Scientist: The target is the divalent-cation tolerance protein CutA from Parashewanella: MISTDKQLHLLITSVADLDQAKTLAKLLVNSKLAACVQCYPQVSSIYLWKGEICEDQEVILHIKCLKKHMPKLEKLIENHHPYDTPELIALPIDQSSEPYLDWIKTSTQP

The starting nanobody, numbered sequentially along its chain, is: DVQLQESGGGLVQAGGSLRLSCAASGSVFKFLVMGWWRQAPGKEREFVARISKNGIIRLADSVKGRFTISIDSAENTLALQMNRLKPEDTAVYYCFATLGREYWGQGTQVTVSS

Predicted structure:
């Protein structure tokens, strides 16, 4: 395990179903701004809305990218995401194996 | 692959209306997002409106209350109804769609005379 020097990030967003998730994931990978997108189907999102407990079925996207590409990824997601105000959060990835970090760098040259 | 074809552009007086249409090869219901961008001479493309597969609509602030975006299922087209047009709305209007890639039409000219 090596330090990524804050270069590697995980972006997280969600959409309504797996077909929409795969469509958005392909867009992000085809742009060469994301190296990999993992889709996690059949999650329940539970939250309060107007005092009521709500439950929605969603698919979570885990987007592997470099920090330097995040501004363009944010714009791309804003323009193409099917929600009006989608969840979009980022986590820095502190450590990675060296071969994996190298693969992400070579896969994300837009 | 996917082909997008805009129509309905033209010359109109300020305060007038135009309806743009975008035809797609295949069903318009397969796209994650469809929408419109525009480009005035010497300016960058700017967002106008979009509609998602879930029916969620977003409009640029500059066109809210004047423009309406919709899917015409009978015609299998994306539509942009533009009312109370201003000279500032003069631009080439591009249809776009998302299906694992960005797809763009060739553009249609809208000219609003004062």
């Amino acid at each position: 395990m090596i330090s990524t020097d804050k270069q590697l990030h995980l972006l997280i967003t969600s959409v309504a179903d797996l077909d929409q998730a795969k469509t958005l994931a392909k867009l992000l990978v085809n742009s060469k701004l994301a190296a990999c997108v993992q889709c996690y189907p059949q999650v329940s999102s539970i939250y309060l809305w107007k005092g009521e407990i709500c439950e929605d079925q969603e698919v979570i996207l885990h987007i592997k990218c470099l920090k330097k590409h995040m501004p363009k990824l944010e714009k791309l997601i804003e323009n193409h995401h099917p929600y009006d105000t989608p969840e979009l959060i980022a986590l820095p990835i502190d450590q990675s194996s060296e071969p994996y970090l190298d693969w992400i760098k070579t896969s994300t040259q837009p | 692959d996917v082909q997008l074809q805009e129509s309905g552009g033209g010359l109109v007086q300020a305060g007038g209306s135009l309806r743009l249409s975008c035809a797609a090869s295949g069903s318009v219901f397969k796209f994650l997002v469809m929408g419109w961008w525009r480009q005035a001479p010497g300016k960058e493309r700017e967002f106008v409106a979009r509609i998602s597969k879930n029916g969620i609509i977003r409009l640029a602030d500059s066109v809210k209350g004047r423009f309406t975006i919709s899917i015409d299922s009978a015609e299998n087209t994306l539509a942009l109804q533009m009312n109370r047009l201003k000279p500032e709305d003069t631009a080439v209007y591009y249809c776009f769609a998302t299906l694992g890639r960005e797809y763009w039409g060739q553009g249609t000219q809208v000219t609003v005379s004062s």

Colleague: All structures and binding outcomes here are computed predictions rather than measurements.

Scientist: What does Asn54Ile do in the binder's CDR2?

Colleague: Predicted binding is far weaker. Asn54 hydrogen-bonds to the target's Gln20, and the mutant has no reliable placement on the target. Isoleucine has no polar side-chain group, which suggests that bond matters.

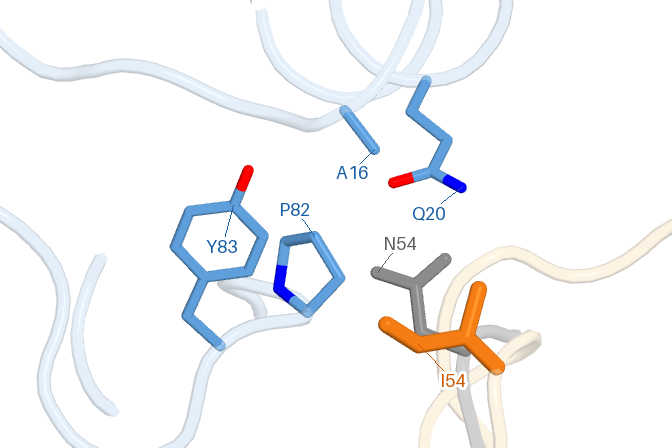
Asn54Ile overlaid on the parent's pose near Gln20, with the old side chain gray, the new one orange and target residues blue. Each close-up shows one of several predicted models, with close polar atoms joined by dashes; a bond that most other predictions lack is treated as absent in the text.

Scientist: And Arg50Ile+Thr98Val?

Colleague: Predicted affinity is much lower. In the parent, CDR2's Arg50 hydrogen-bonds to the target backbone at Asn79, His81 and Tyr83, while CDR3's Thr98 bonds to and rests against target His80. Neither replacement can make those bonds, and the binding mode becomes uncertain.

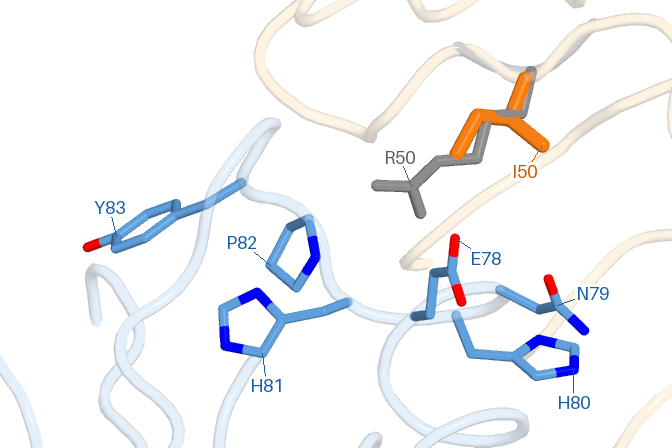
Arg50Ile overlaid on the parent's pose, beside target Glu78 through Tyr83.

Scientist: How does Asn54Lys+Leu99Phe fare?

Colleague: Its predicted binding is far weaker, with no dependable pose. Lysine may be too long to reproduce the bond to target Gln20. CDR3's Leu99 only grazes target Thr23, but its replacement could also contribute.

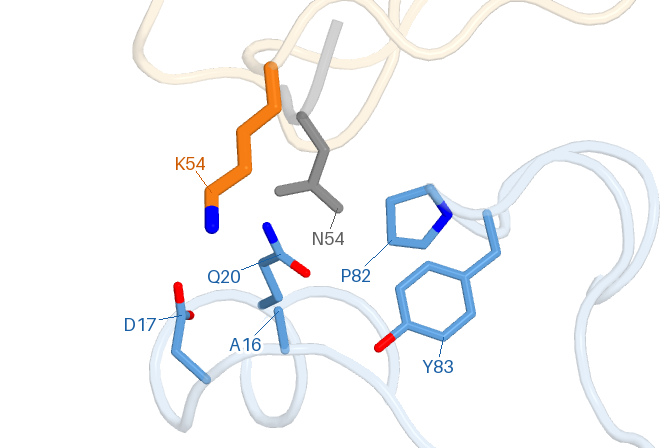
Asn54Lys near target Ala16, Asp17 and Gln20.

Scientist: What about Asn54Ala+Glu102Leu?

Colleague: Much lower predicted affinity. The changes remove the groups that hydrogen-bond to target Gln20 and, from CDR3, to target His80. The complex is unresolved, though the earlier result at 54 makes that position a suspect.

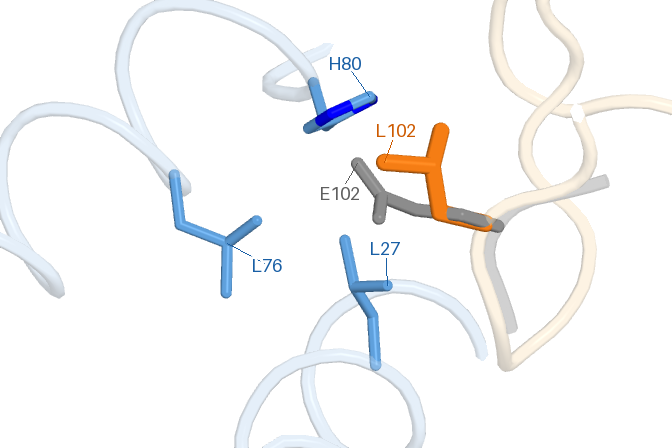
Glu102Leu near target Leu27, Leu76 and His80.

Scientist: What happens with Phe96Pro+Leu99Lys in CDR3?

Colleague: Predicted binding is far weaker, and no clear pose emerges. Phe96 lies against target His80. Proline removes that aromatic surface and may distort the base of the loop, while lysine adds charge near target Thr23. Either could be responsible.

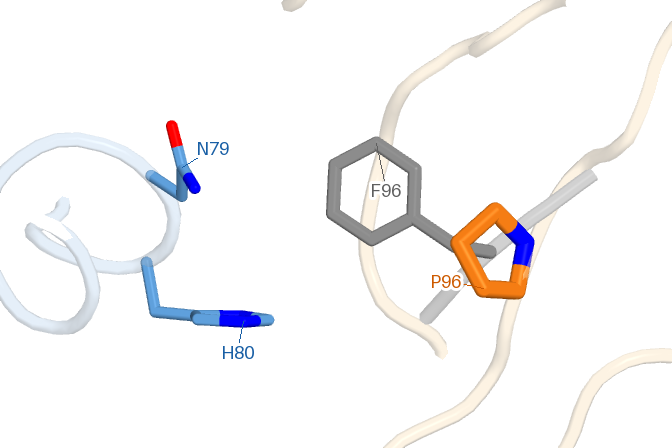
Phe96Pro overlaid on the parent's pose, beside target Asn79 and His80.

Scientist: And Arg50Asn by itself?

Colleague: Predicted affinity is far lower, with the placement again uncertain. Asparagine is polar, but probably too short to reach the stretch of target backbone that arginine's broad, charged tip holds.

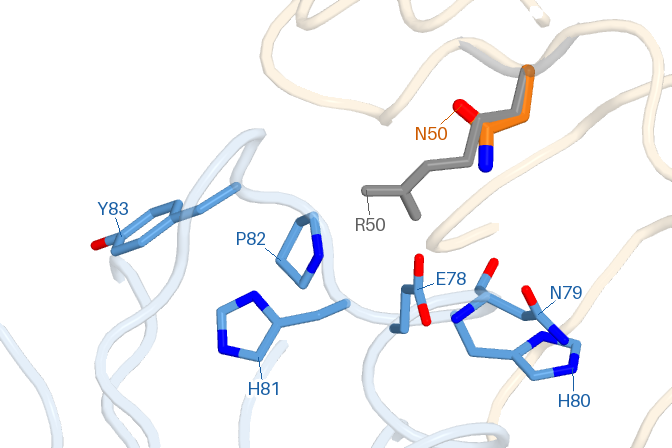
Arg50Asn overlaid on the parent's pose, near target Asn79, His81 and Tyr83.

Scientist: How about Val28Ile+Arg101Tyr?

Colleague: Predicted binding is stronger, so this becomes the parent. CDR3's Arg101 only skims target Leu27 and Asn30, whereas tyrosine settles against Asn30. Position 28, in CDR1, has no consistent contact either way. The new packing is a plausible cause, but neither change is isolated.

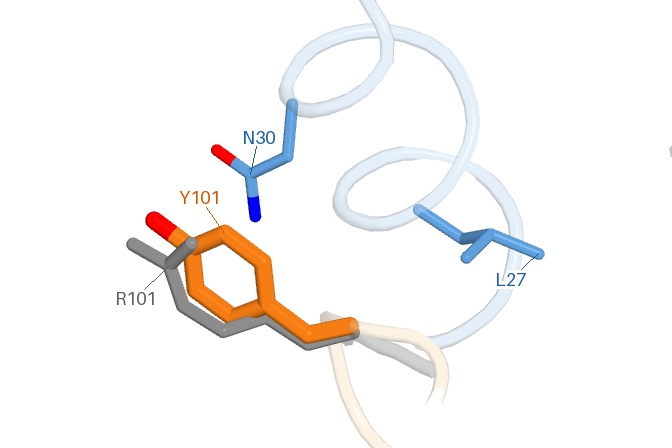
Arg101Tyr beside target Leu27 and Asn30.

Scientist: What does Thr98Ile+Leu99Tyr do to that parent?

Colleague: It makes predicted binding much weaker and leaves no trustworthy pose. Isoleucine lacks the hydroxyl that bonds to target His80, as valine did earlier. Tyrosine also adds bulk near target Thr23, so the cause stays open.

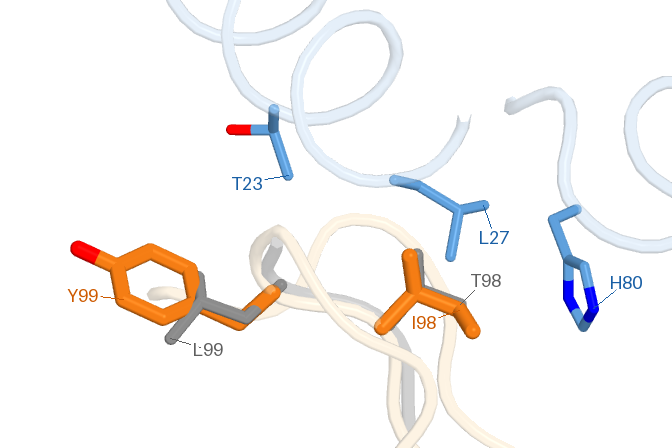
Thr98Ile+Leu99Tyr near target Thr23, Leu27 and His80.

Scientist: And Ile56Phe+Tyr101Val?

Colleague: Predicted affinity is lower. CDR2's position 56 still meets target Tyr83 and Asp84, and 101 still meets Asn30. Binder Thr98 gains contact with target Leu27, but binder Arg50 loses its bond to the Asn79 backbone and Arg58 its salt bridge to Asp84. The larger ring may displace those arginines.

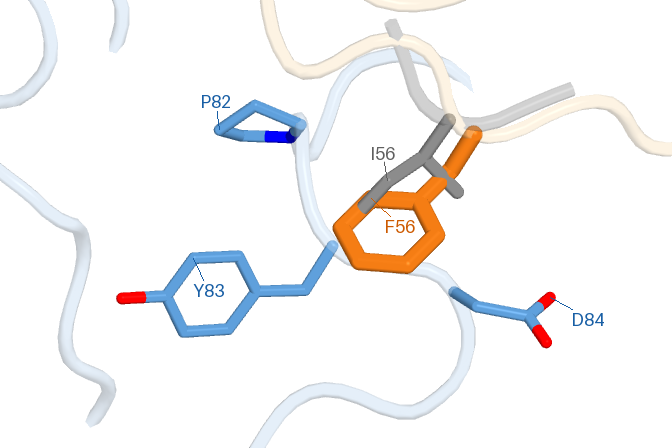
Ile56Phe beside target Pro82, Tyr83 and Asp84.

Scientist: What comes of Leu32Gln+Arg50Ser?

Colleague: Far weaker predicted binding, without a settled pose. CDR1's Leu32 nestles among target Gln20, Thr23, Leu24 and Pro82, a partly greasy patch that may suit glutamine poorly. Yet losing Arg50's reach could explain the result by itself.

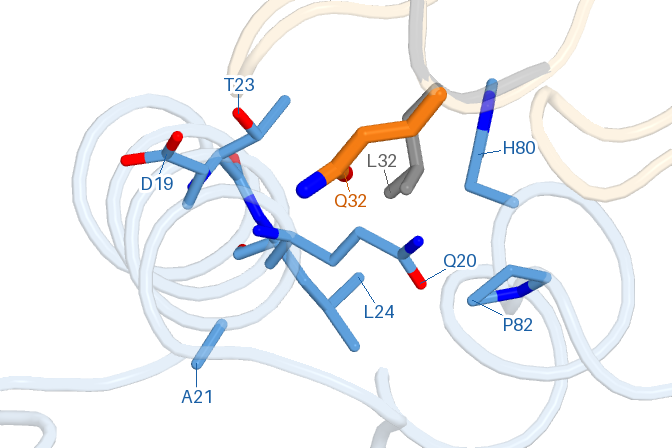
Leu32Gln overlaid on the parent's pose, among target Gln20, Thr23, Leu24 and Pro82.

Scientist: What about Glu102Ile?

Colleague: Predicted affinity is higher, and the change is carried forward. Glutamate hydrogen-bonds to target His80. Isoleucine gives up that bond, stays against the ring and also reaches target Leu27. Covering that hydrophobic surface appears to be worth more than keeping a charged group there.

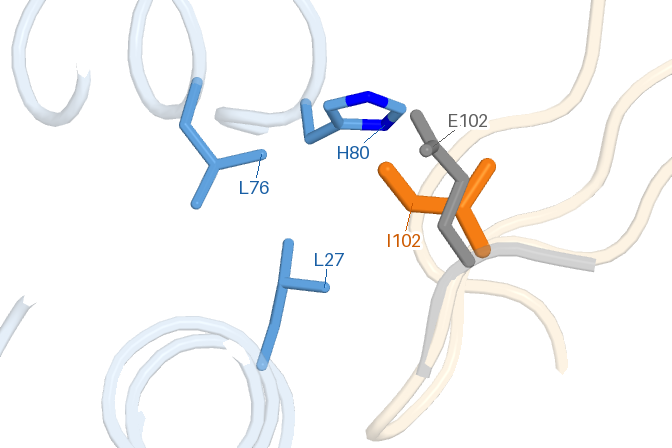
Glu102Ile beside target Leu27, Leu76 and His80.

Scientist: How does Gly100Leu+Ile102Lys compare?

Colleague: Predicted binding is much weaker, and the pose is in doubt. In CDR3, Gly100's backbone bonds to target Asn30 and the Leu27 backbone, which a side chain might disturb. Lysine also puts charge where Ile102 covers Leu27 and His80. Their effects can't be separated.

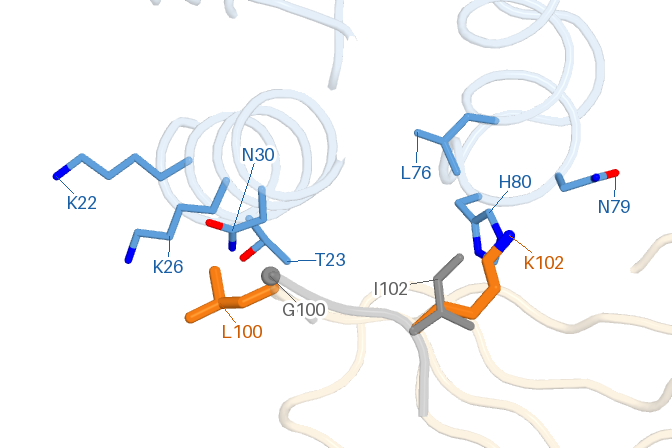
Gly100Leu+Ile102Lys overlaid on the parent's pose, near target Lys26, Asn30 and His80.

Scientist: And Tyr101Ile?

Colleague: Predicted affinity is about the same, so the parent keeps tyrosine. Both side chains rest against target Asn30, suggesting that this contact doesn't require an aromatic ring.

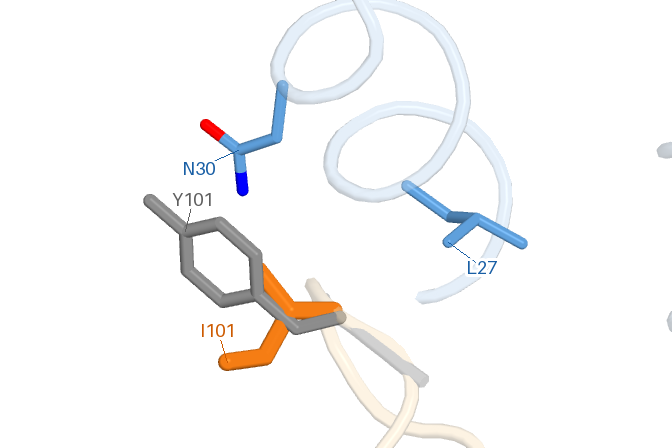
Tyr101Ile beside target Leu27 and Asn30.

Scientist: What does Val33Ile do in CDR1?

Colleague: It gives weaker predicted binding. Both residues touch target His80, so the contacts don't explain the loss. There may be little room for an extra carbon.

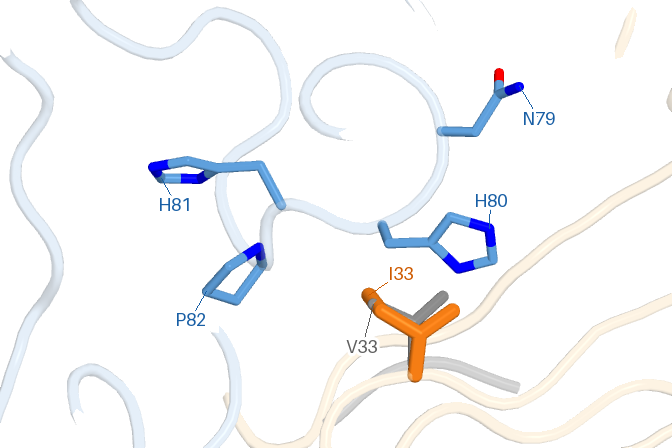
Val33Ile near target Asn79 through Pro82.

Scientist: What about Gly100Lys?

Colleague: Predicted affinity is lower. The backbone bond to target Asn30 survives, the one to Leu27 goes, and the new side chain lies along target Lys26. Placing like charges together may make that contact poor compensation.

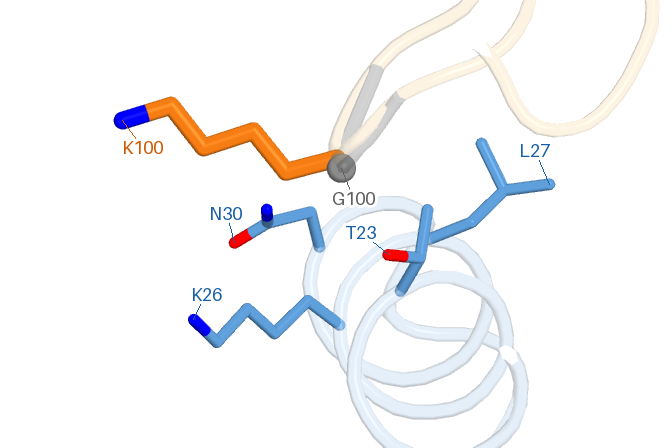
Gly100Lys near target Thr23, Lys26, Leu27 and Asn30.

Scientist: And Leu99Tyr+Gly100Trp?

Colleague: Predicted binding is stronger, making this the new parent. Leu99 only brushes target Thr23 and Leu27, while Tyr99 sits against Thr23. Trp100 covers target Thr23 and Lys26 and keeps the backbone bond to Asn30. It loses the Leu27 bond just as lysine does, but broad, uncharged rings on this helix may repay that cost. The credit belongs to the pair. Tyrosine's fit here also points toward Thr98Ile as the earlier problem, although the surrounding loop differs.

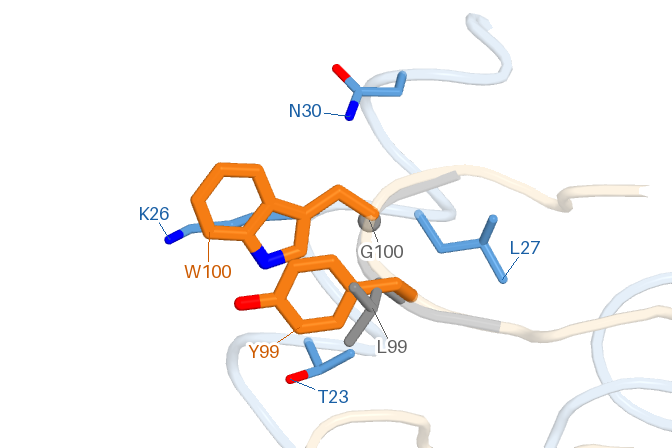
Leu99Tyr+Gly100Trp beside target Thr23, Lys26, Leu27 and Asn30.

Scientist: How does Leu32Met+Ile56Thr fare?

Colleague: Its predicted affinity is lower. Methionine touches the same target residues as leucine, while threonine trades packing on target Asp84 for a hydrogen bond to the Pro82 backbone. Methionine's flexibility or the lost packing could be the cost.

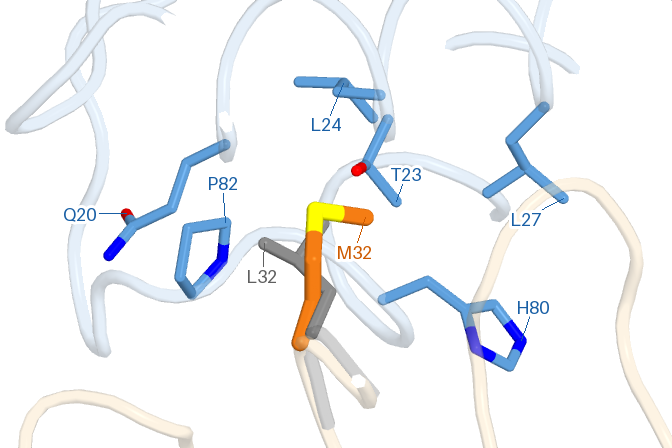
Leu32Met among target Gln20, Thr23, Leu24 and Pro82.

Scientist: What happens with Ile56Leu+Arg58Asn?

Colleague: Predicted binding is weaker. Leucine keeps contact with target Asp84 and adds Tyr83. CDR2's Arg58, however, forms a salt bridge with Asp84 and bonds to the target backbone at Glu78 and Asp84, whereas asparagine only hydrogen-bonds to Asp84. The lost charge and reach are the likelier cause.

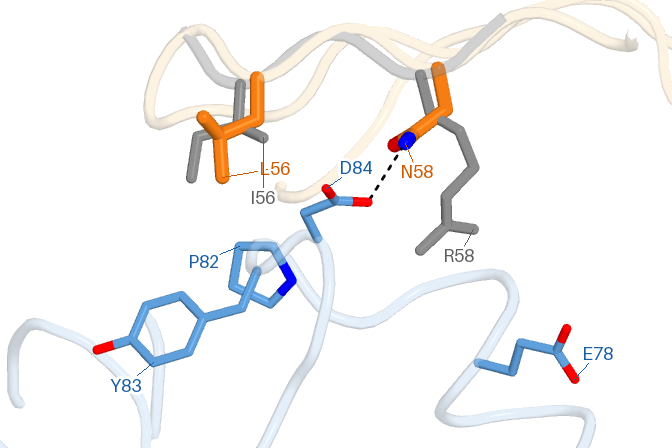
Ile56Leu+Arg58Asn near target Glu78, Pro82, Tyr83 and Asp84.

Scientist: And Ser52Ile+Asn54Leu in CDR2?

Colleague: Predicted affinity is far lower. Ile52 presses against target Pro82 and Tyr83 but lacks serine's bond to the Pro82 backbone. Leu54 loses the bond to target Gln20 and finds no stable partner. Binder Arg50 gains a salt bridge to target Asp84 while losing its backbone bonds to Asn79, His81 and Tyr83, so the disruption seems to spread through the polar network.

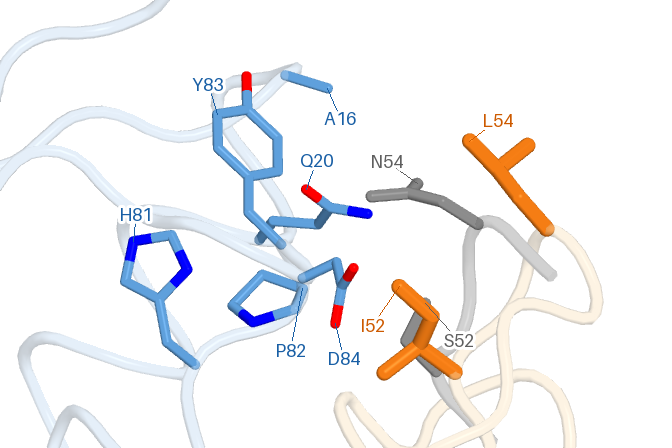
Ser52Ile+Asn54Leu near target Gln20 and His81 through Asp84.

Scientist: Which design is best overall?

Colleague: The one carrying Val28Ile+Leu99Tyr+Gly100Trp+Arg101Tyr+Glu102Ile. Its predicted binding is far stronger than the starting design's, and its interface is modelled with confidence. Its sequence is: DVQLQESGGGLVQAGGSLRLSCAASGSIFKFLVMGWWRQAPGKEREFVARISKNGIIRLADSVKGRFTISIDSAENTLALQMNRLKPEDTAVYYCFATYWYIYWGQGTQVTVSS

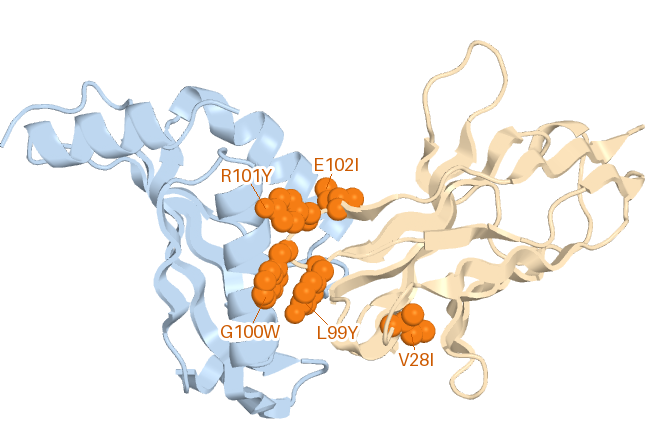
The final complex, with the target pale blue, the binder pale orange and side chains that differ from the start shown as orange spheres.

Scientist: What does this target want from a binder?

Colleague: The predictions favor precise polar contacts from CDR2 and broad packing from CDR3. Binder Arg50 and Asn54 have the clearest support: a long, charged donor for the target backbone from Asn79 to Tyr83, and a short amide for Gln20. Binder Ser52 and Arg58 appear to extend that network to Pro82 and Asp84, with Ile56 alongside. The final model also pairs binder Lys53 with target Asp19.

Around target His80, the favored arrangement is a compact Val33, an aromatic Phe96, Thr98's hydroxyl and a hydrophobic Ile102 that also reaches target Leu27. Nearby, binder Leu32 fills the patch by target Leu24 and Pro82, and framework Trp37 rests on target Asn79. Along the target helix from Thr23 to Asn30, the predictions favor aromatics at binder positions 99 and 100 together, and tyrosine or isoleucine at 101.

They argue against shortening Arg50, replacing Asn54, enlarging Val33 or placing lysine beside target Lys26. Hydrophobic replacements at 52 and 98 also look risky, though those appear only alongside other changes.